The binder covered a mostly helical surface of a bacterial SCP2 domain-containing protein. Exposed aromatic and aliphatic side chains formed the middle of this surface, with polar residues and a short loop around its edges. The binder was an 82-residue minibinder that presented its second and third helices to the site. All structures and effects on binding described here were computed, and none was measured.

Target sequence: MTAATRAPSAQAWADAFAEASNTDPEIQAHGKYFTCSYLLDATERSYVVEVQSGRVTNVAVDPGPLDVAYDFAIRASAETWRGFGEPVPAPMFHGIWAATFQRDMRLEGKVLVLMQNLRCITRQIELLRVVGAPV

Starting binder sequence: SAKRRVREAYDKLVEAIERGESEDELQELLEEYLDAIHDVQDEYYEKHGDGGDPEFARFLRKLYYRAIEFIYVILRLIEERQ

Computed backbone of the complex, before any changes:
């Protein structure tokens, strides 16, 4: 019964990610200047995360190229993202650098903005172990 | 201090790159360098409250650009090693 219900799982994921990020004590502590937008690209599914002063204000599911802009993108295969979504991720999924250097993750766009907010973005990526992979 | 930690982490990373250390070692040192930069940023914001000093913002930007350069150097080294 794959009733082609476009499962609300993508929207449910988007809502859960925003909630996890918006209630995270580490992001609250370090996120005063965390303002950016970025694409989480898992190849066949993508999300644009919009953040204003440490709060996720929107997570757009599978946005069209004309519907939203973002500062930078974090792109990887669904398999790589699933590694981040395990409850106890393998060491290679500890942060984005192992995936970037040793797997297929790529950083594109305004990488300076990513670096300026890396502590909060890294914490958001760690929350995937609770929310699940963005696939 | 956080600024001293940045300089020490920078020096370690440069030396590791020159010696051809492993991907895992370079990654760890990069993370240490970035963490030190973020400590400098956080200490400044805690003391000043708004982060509005343009001279400090330029200083931080310089540190982050160095980090970006290291990232691309590491990526190139990994590509060369296959």
């Amino acid at each position: 019964m794959t009733a082609a219900t476009r499962a609300p799982s993508a929207q449910a994921w988007a809502d859960a990610f925003a909630e996890a990020s918006n209630t995270d004590p580490e992001i609250q502590a370090h996120g005063k200047y965390f303002t950016c937008s970025y694409l989480l690209d898992a190849t066949e599914r993508s999300y644009v995360v919009e953040v204003q002063s440490g709060r996720v204000t929107n997570v757009a599911v599978d946005p069209g190229p004309l519907d939203v802009a973002y500062d930078f993108a974090i792109r990887a295969s669904a398999e790589t993202w699933r590694g981040f979504g395990e409850p106890v991720p393998a060491p290679m999924f500890h942060g984005i650098w192992a995936a970037t250097f040793q797997r297929d993750m790529r950083l594109e766009g305004k990488v300076l903005v990513l670096m300026q907010n890396l502590r909060c973005i890294t914490r958001q990526i760690e929350l995937l172990r609770v929310v699940g992979a963005p696939v | 201090s956080a600024k001293r930690r940045v300089r020490e982490a920078y020096d370690k990373l440069v030396e590791a790159i020159e010696r051809g250390e492993s991907e895992d070692e370079l990654q760890e040192l990069l993370e240490e360098y970035l963490d030190a930069i973020h400590d400098v940023q956080d200490e400044y914001y805690e003391k000043h409250g708004d982060g509005g000093d343009p001279e400090f913002a330029r200083f931080l930007r310089k540190l982050y650009y160095r980090a970006i350069e290291f990232i691309y150097v590491i990526l190139r080294l990994i590509e060369e090693r296959q």

In the starting model, both helices lay against target residues Trp97, Phe101 and Met115. Helix 2 also reached the target's Gln102, Leu118, Arg119 and Tyr33, while helix 3 reached Thr100, Val111, Leu112 and Gln116. Each candidate was made from the best design so far, called the template, and compared with it. All mutations were in the binder.

The first candidate carried E23D, in helix 2, where Glu23 only grazed target residues Phe101 and Gln102. For this variant, the predicted strength of binding persisted, and the template was unchanged. Asp23 made no lasting contact with the target. Shortening an acidic side chain at the rim probably mattered little because it had contributed little to begin with.

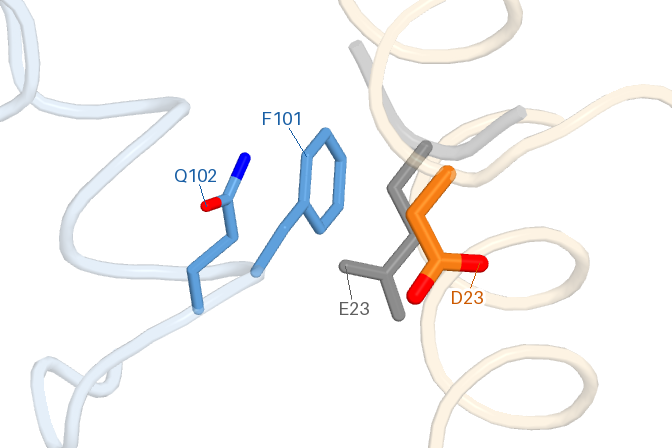
E23D is shown near Phe101 and Gln102, with the old side chain in gray, the new one in orange and target residues in blue. Only one of the repeated predictions is pictured each time, with dashes for its possible hydrogen bonds; some don't hold up in repeat predictions, and the text doesn't count them.

H38V replaced a helix 2 histidine that donated a hydrogen bond to the backbone of the target's Met115 and rested against Leu118 and Arg119. Predicted binding under H38V was improved, and this candidate became the template. Val38 lay against Arg119. The histidine's hydrogen bond was gone, as were the binder's Leu30 contact with Trp97 and its Asp35 backbone hydrogen bond to Arg119. These losses did not explain the gain, although a compact nonpolar group may have suited the aliphatic stem of the arginine better than a polar ring did.

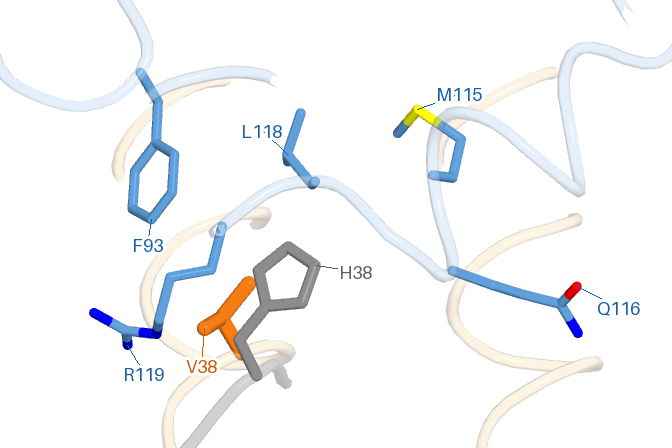
H38V is shown with target residues Met115, Gln116, Leu118 and Arg119.

Y72L/I74Y changed two positions in helix 3. Tyr72 lay at the fringe of the target's Leu107 and Val111, and Ile74 sat against Phe101. Given these mutations, the variant was expected to fall far short of the template in binding the target. The model could not place the binder reliably, so no new contacts could be read. A bulky ring at position 74 might have crowded Phe101, but this candidate alone could not separate that effect from the loss of Tyr72.

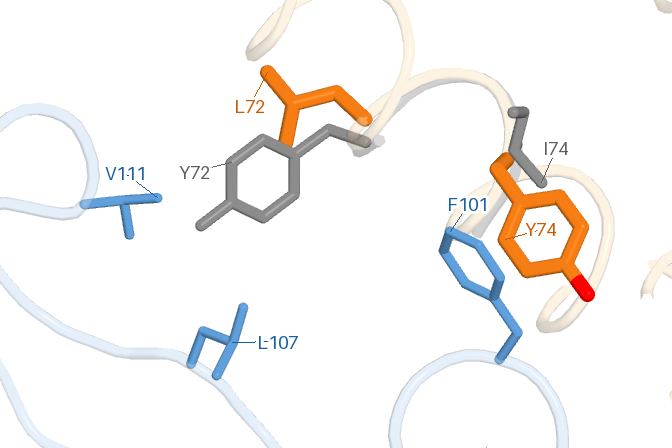
Y72L/I74Y is shown with target residues Phe101, Leu107 and Val111.

E31G removed a helix 2 side chain that lay against the target's Trp97. For this variant, the predicted strength of binding shrank sharply, and the template was retained. No dependable bound arrangement emerged. The methylene groups of glutamate can cover part of an indole ring, whereas glycine offers no such cover and also destabilizes helices. Either effect could have contributed.

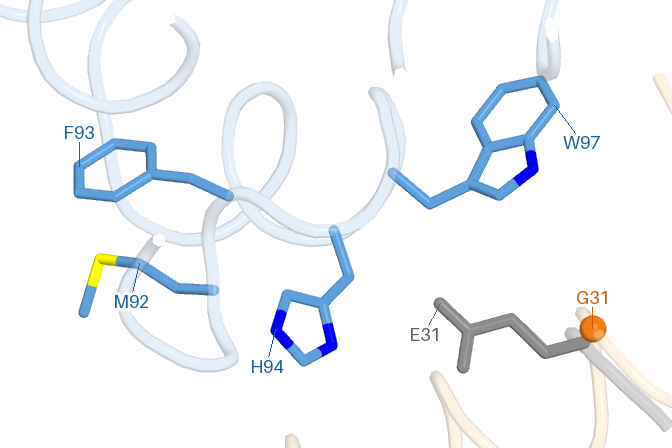
E31G is shown with target residues Met92, Phe93, His94 and Trp97.

L34W altered the middle of helix 2, where Leu34 fitted among the target's Trp97, Met115 and Leu118. Modelled binding under L34W was severely impaired, and the mutation was dropped. The position of the binder became uncertain. A large, rigid indole was probably more than the space between these residues could accommodate.

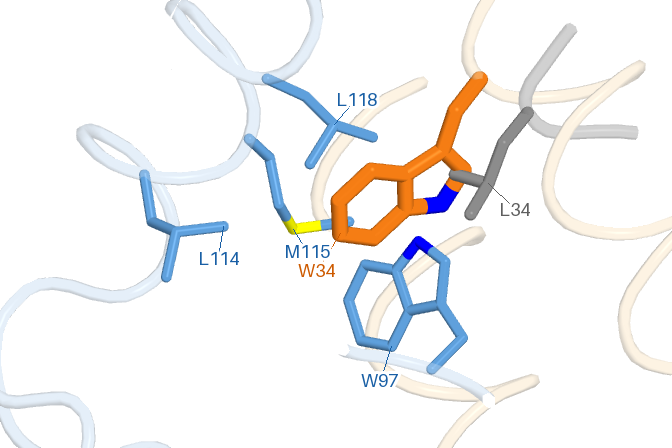
L34W is shown with target residues Trp97, Leu114, Met115 and Leu118.

L30I exchanged a helix 2 leucine, which touched the target's Phe101, for its isomer. The variant was expected to bind far less well than the template and was set aside. It yielded no trustworthy model of the complex. Since size and hydrophobicity were essentially unchanged, shape was the likely cause: isoleucine branches at the beta carbon, placing bulk near the backbone and restricting how the side chain can turn toward the target.

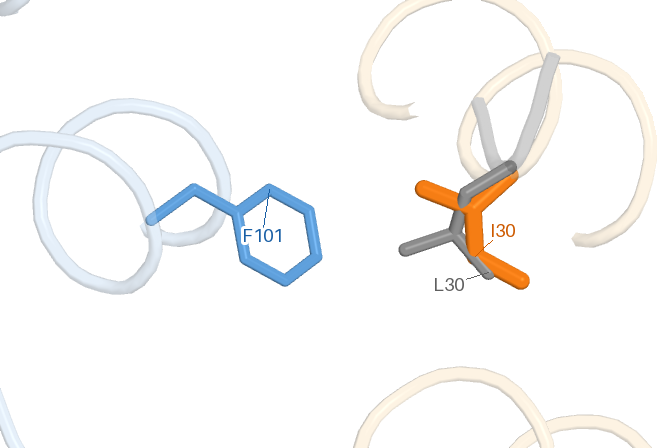
L30I is shown beside target residue Phe101.

Q27F replaced a helix 2 glutamine that lay along the target's Trp97, Ala98 and Phe101 and formed a hydrogen bond with Gln102. The computed strength of binding fell steeply, leaving the template in place. The binder could not be positioned with confidence. Glutamine had combined a slender stem with a polar tip, and a phenyl ring could not make the hydrogen bond and may also have been too broad for the site.

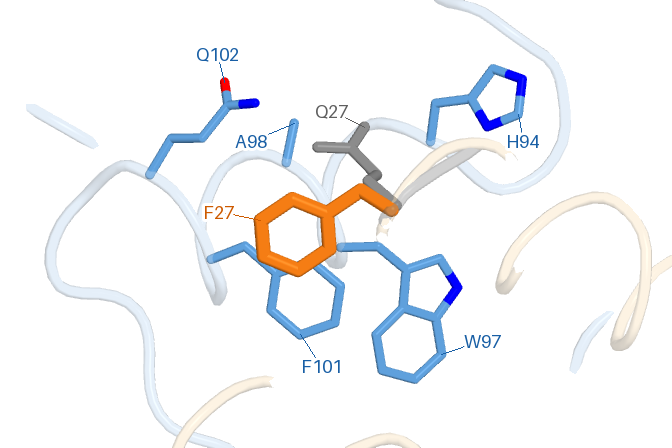
Q27F is shown near target residues Trp97, Ala98, Phe101 and Gln102, with the variant laid onto the earlier design's pose.

L34M again changed the leucine that sat among the target's Trp97, Met115 and Leu118. Predicted binding under L34M was improved, and the mutation was carried forward alongside H38V. Met34 touched the same target residues, while the binder's Ile71 lost contact with Met115. The advantage therefore seemed to lie in the quality of the fit. Methionine is close to leucine in volume but unbranched and more flexible, which may have let it settle into a space that could not take tryptophan.

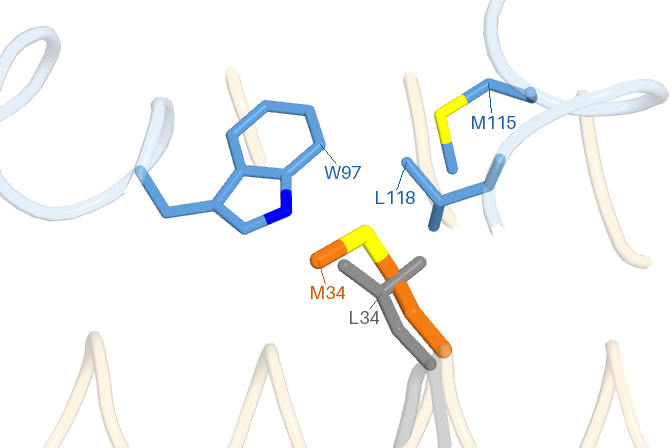
L34M is shown with target residues Trp97, Met115 and Leu118.

R61A truncated a helix 3 arginine that leaned on the target's Leu112. Given R61A, the variant was expected to fall well short of the template, and it was not kept. Ala61 had no stable contact with the target. Elsewhere in the binder, Val38 lost its contacts with Leu118 and Arg119, Gln41 lost a hydrogen bond to the backbone of Gln116, and Ile71 regained Met115. These changes on both helices suggested that removing the long side chain had shifted how the binder sat on the target.

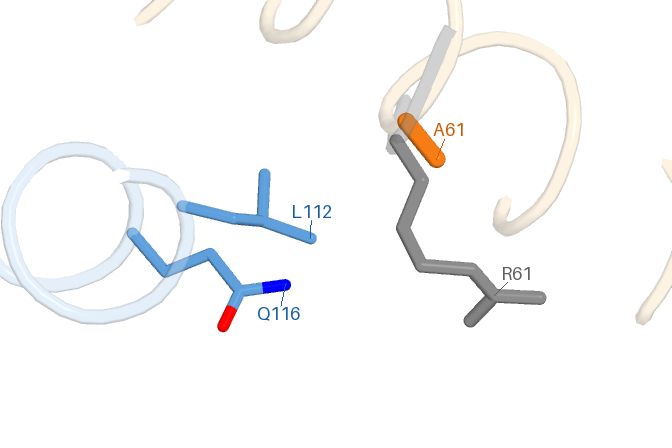
R61A is shown with target residues Leu112 and Gln116.

D42E/Y64V altered both helices. Asp42 in helix 2 formed a salt bridge with the target's Arg119, and Tyr64 in helix 3 covered Met115 and Gln116. For this variant, the predicted strength of binding shrank greatly, and the template stood. No reliable complex was obtained. Glutamate kept the charge but could have misplaced it, while valine removed a broad aromatic surface. The loss could not be assigned to either mutation alone.

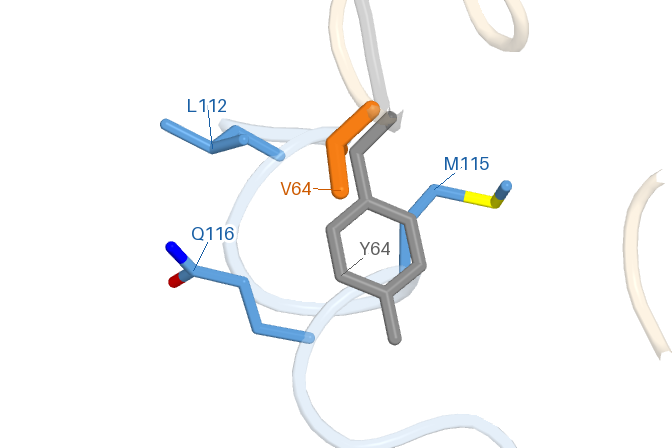
Y64V, from the D42E/Y64V candidate, is shown with target residues Leu112, Met115 and Gln116.

I74Y was next examined alone, replacing the helix 3 isoleucine that abutted the target's Phe101. Modelled binding was severely impaired, and the mutation was discarded. The placement of the binder was again uncertain. This substitution was thus damaging by itself, plausibly because tyrosine was too large or too polar for that spot. It could account for the earlier Y72L/I74Y result, leaving the effect of Y72L unknown.

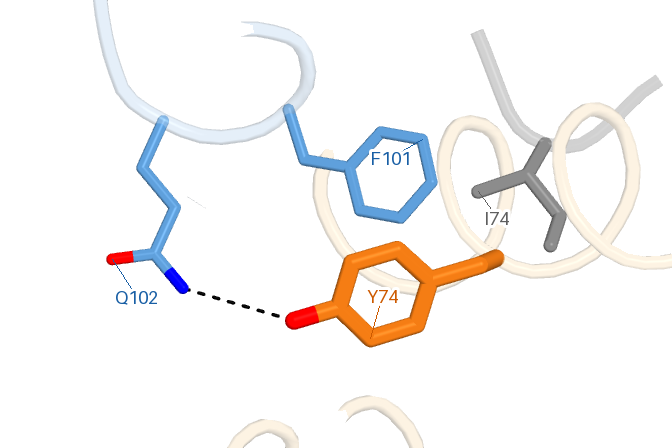
I74Y is shown with target residues Phe101 and Gln102.

I68F changed a helix 3 residue nestled against the target's Val111, Leu112 and Met115. The variant was expected to trail the template by a wide margin and was not carried forward. The model did not settle on a credible binding mode. Isoleucine already met this aliphatic patch closely, so a longer, rigid ring may have held the helix away from it.

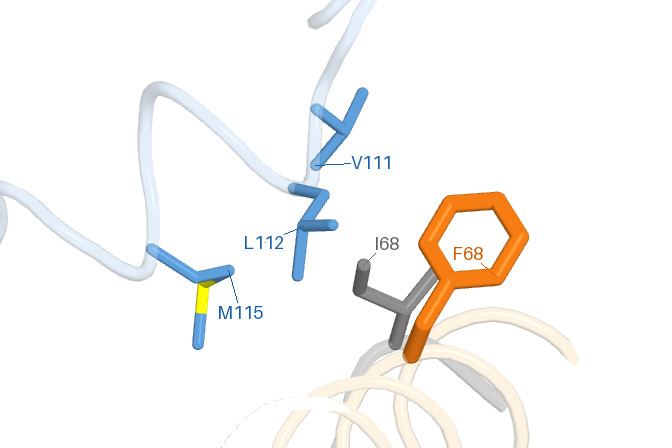
I68F is shown near target residues Val111, Leu112 and Met115, with the variant laid onto the earlier design's pose.

M34F replaced the methionine lying among the target's Trp97, Met115 and Leu118. The predicted strength of binding dropped markedly, and Met34 was retained. Phe34 reached the same target residues, and the binder's Asp24 gained a hydrogen bond to Gln102, so the contacts alone did not explain the loss. Taken with L34W, the result suggested that this site accommodated aromatic rings poorly.

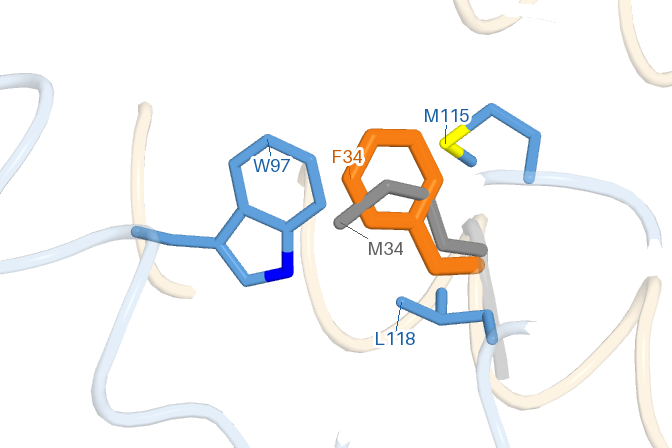
M34F is shown with target residues Trp97, Met115 and Leu118.

Y45M changed a tyrosine toward the end of helix 2 that rested on Tyr33 in the target's loop. Computed binding under Y45M was strongly impaired, and the template was unchanged. Met45 still touched Tyr33, and the binder's Asp24 gained a hydrogen bond to Gln102. Nothing in these contacts accounted for the decline, although a slender, flexible side chain may have supported the loop less firmly.

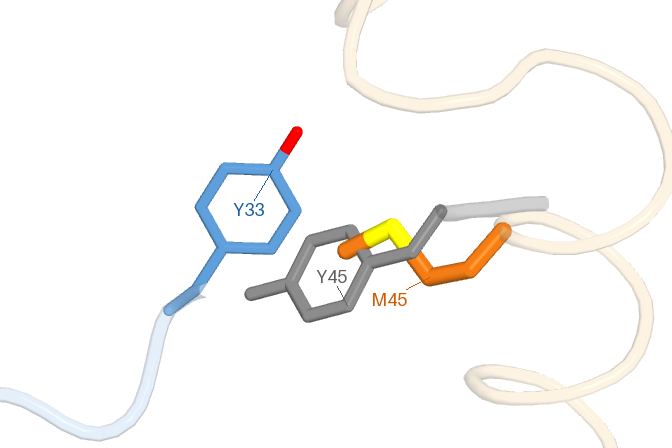
Y45M is shown beside target residue Tyr33.

L30F/I71F introduced a phenyl ring on each helix. Leu30 touched the target's Phe101, and Ile71 touched Trp97 and Phe101. Given these mutations, the variant was expected to surpass the template in binding the target, and it became the new template. Phe30 contacted both Trp97 and Phe101, while Phe71 extended across Trp97, Thr100, Phe101, Leu107 and Met115. In the rest of the binder, Asp24 gained a hydrogen bond to Gln102 and Ala67 met Met115, whereas Ile68 lost Val111 and Leu75 lost Thr100. The rings probably filled the space around the target's aromatic residues more completely, though neither mutation was tested alone. Phenylalanine, like leucine, also lacks the beta branch of the isoleucine tried at position 30.

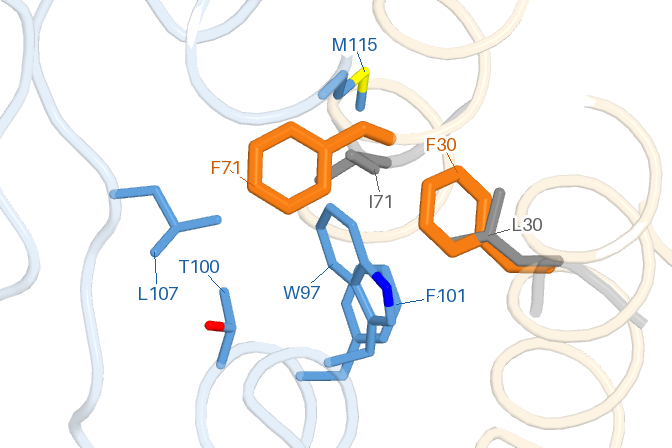
L30F/I71F is shown with target residues Trp97, Thr100, Phe101, Leu107 and Met115.

M34Q put a polar side chain of similar length in place of the methionine contacting the target's Trp97, Met115 and Leu118. For this variant, the predicted strength of binding shrank substantially, and the mutation was dropped. Gln34 kept Met115 and Leu118 but lost Trp97, while the binder's Ile68 regained Val111. Burying an amide among nonpolar groups was probably costly, indicating that flexibility was useful here only in a hydrophobic side chain.

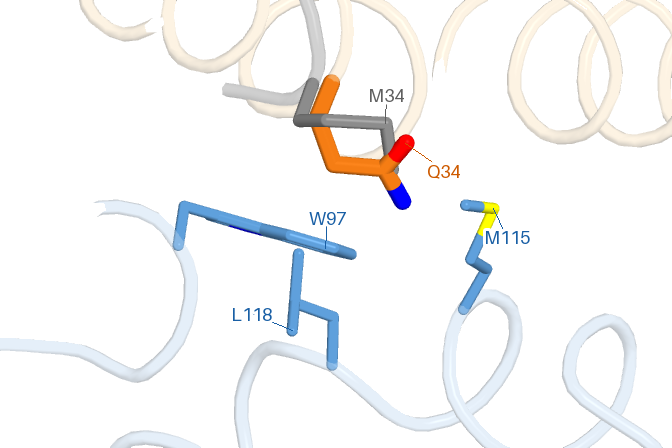
M34Q is shown with target residues Trp97, Met115 and Leu118.

Y45L/Y64F replaced two binder tyrosines: Tyr45, which lay on the target's Tyr33, and Tyr64, which covered Leu112, Met115 and Gln116. Predicted binding under these mutations was preserved, and the template was kept. Leu45 and Phe64 touched the same target residues as their predecessors, although the binder's Asp42 no longer lay closely against Arg119. Unless the two effects offset each other, the hydroxyl at position 64 was dispensable, and position 45 did not strictly need a ring. Branched leucine may have supported Tyr33 better than methionine had, but the candidates were made on different templates.

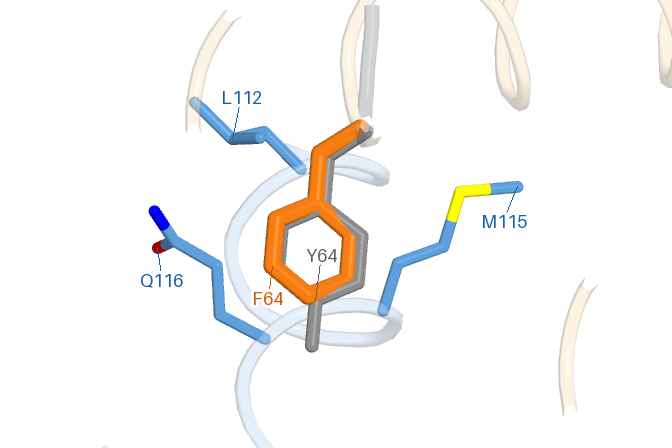
Y64F, from the Y45L/Y64F candidate, is shown with target residues Leu112, Met115 and Gln116.

The best design overall carried L30F/L34M/H38V/I71F. It was predicted to bind far better than the starting design, and its interface was modelled with confidence.

Final binder sequence: SAKRRVREAYDKLVEAIERGESEDELQELFEEYMDAIVDVQDEYYEKHGDGGDPEFARFLRKLYYRAIEFFYVILRLIEERQ

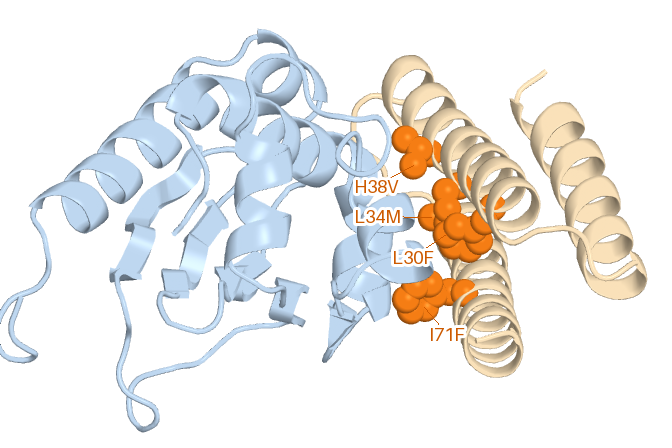
The final complex is shown with the target in pale blue, the binder in pale orange and the side chains that differ from the start as orange spheres.

Overall, the predictions favored a closely fitted hydrophobic center over the target's Trp97, Phe101 and Met115. They preferred phenylalanines at binder positions 30 and 71 as a pair, a flexible nonpolar methionine at 34, and a compact valine at 38 beside Leu118 and Arg119. Isoleucines at 68 and 74 were best left in place. Around this center, they favored keeping Gln27 for its packing and its hydrogen bond to Gln102, Glu31 against Trp97, and the long side chain of Arg61, even though its contact with Leu112 was absent from the final model. The better designs also retained the salt bridge from Asp42 to Arg119, an aromatic ring at 64, and tyrosine or possibly leucine at 45 against Tyr33.

The predictions disfavored aromatic replacements at 27, 34, 68 and 74, a polar amide at 34, isoleucine at 30, methionine at 45, truncation at 31 or 61, and the D42E/Y64V combination. Added bulk was favored only where the surface appeared to have room for it, and elsewhere the target called for side chains matched in shape as well as in hydrophobicity.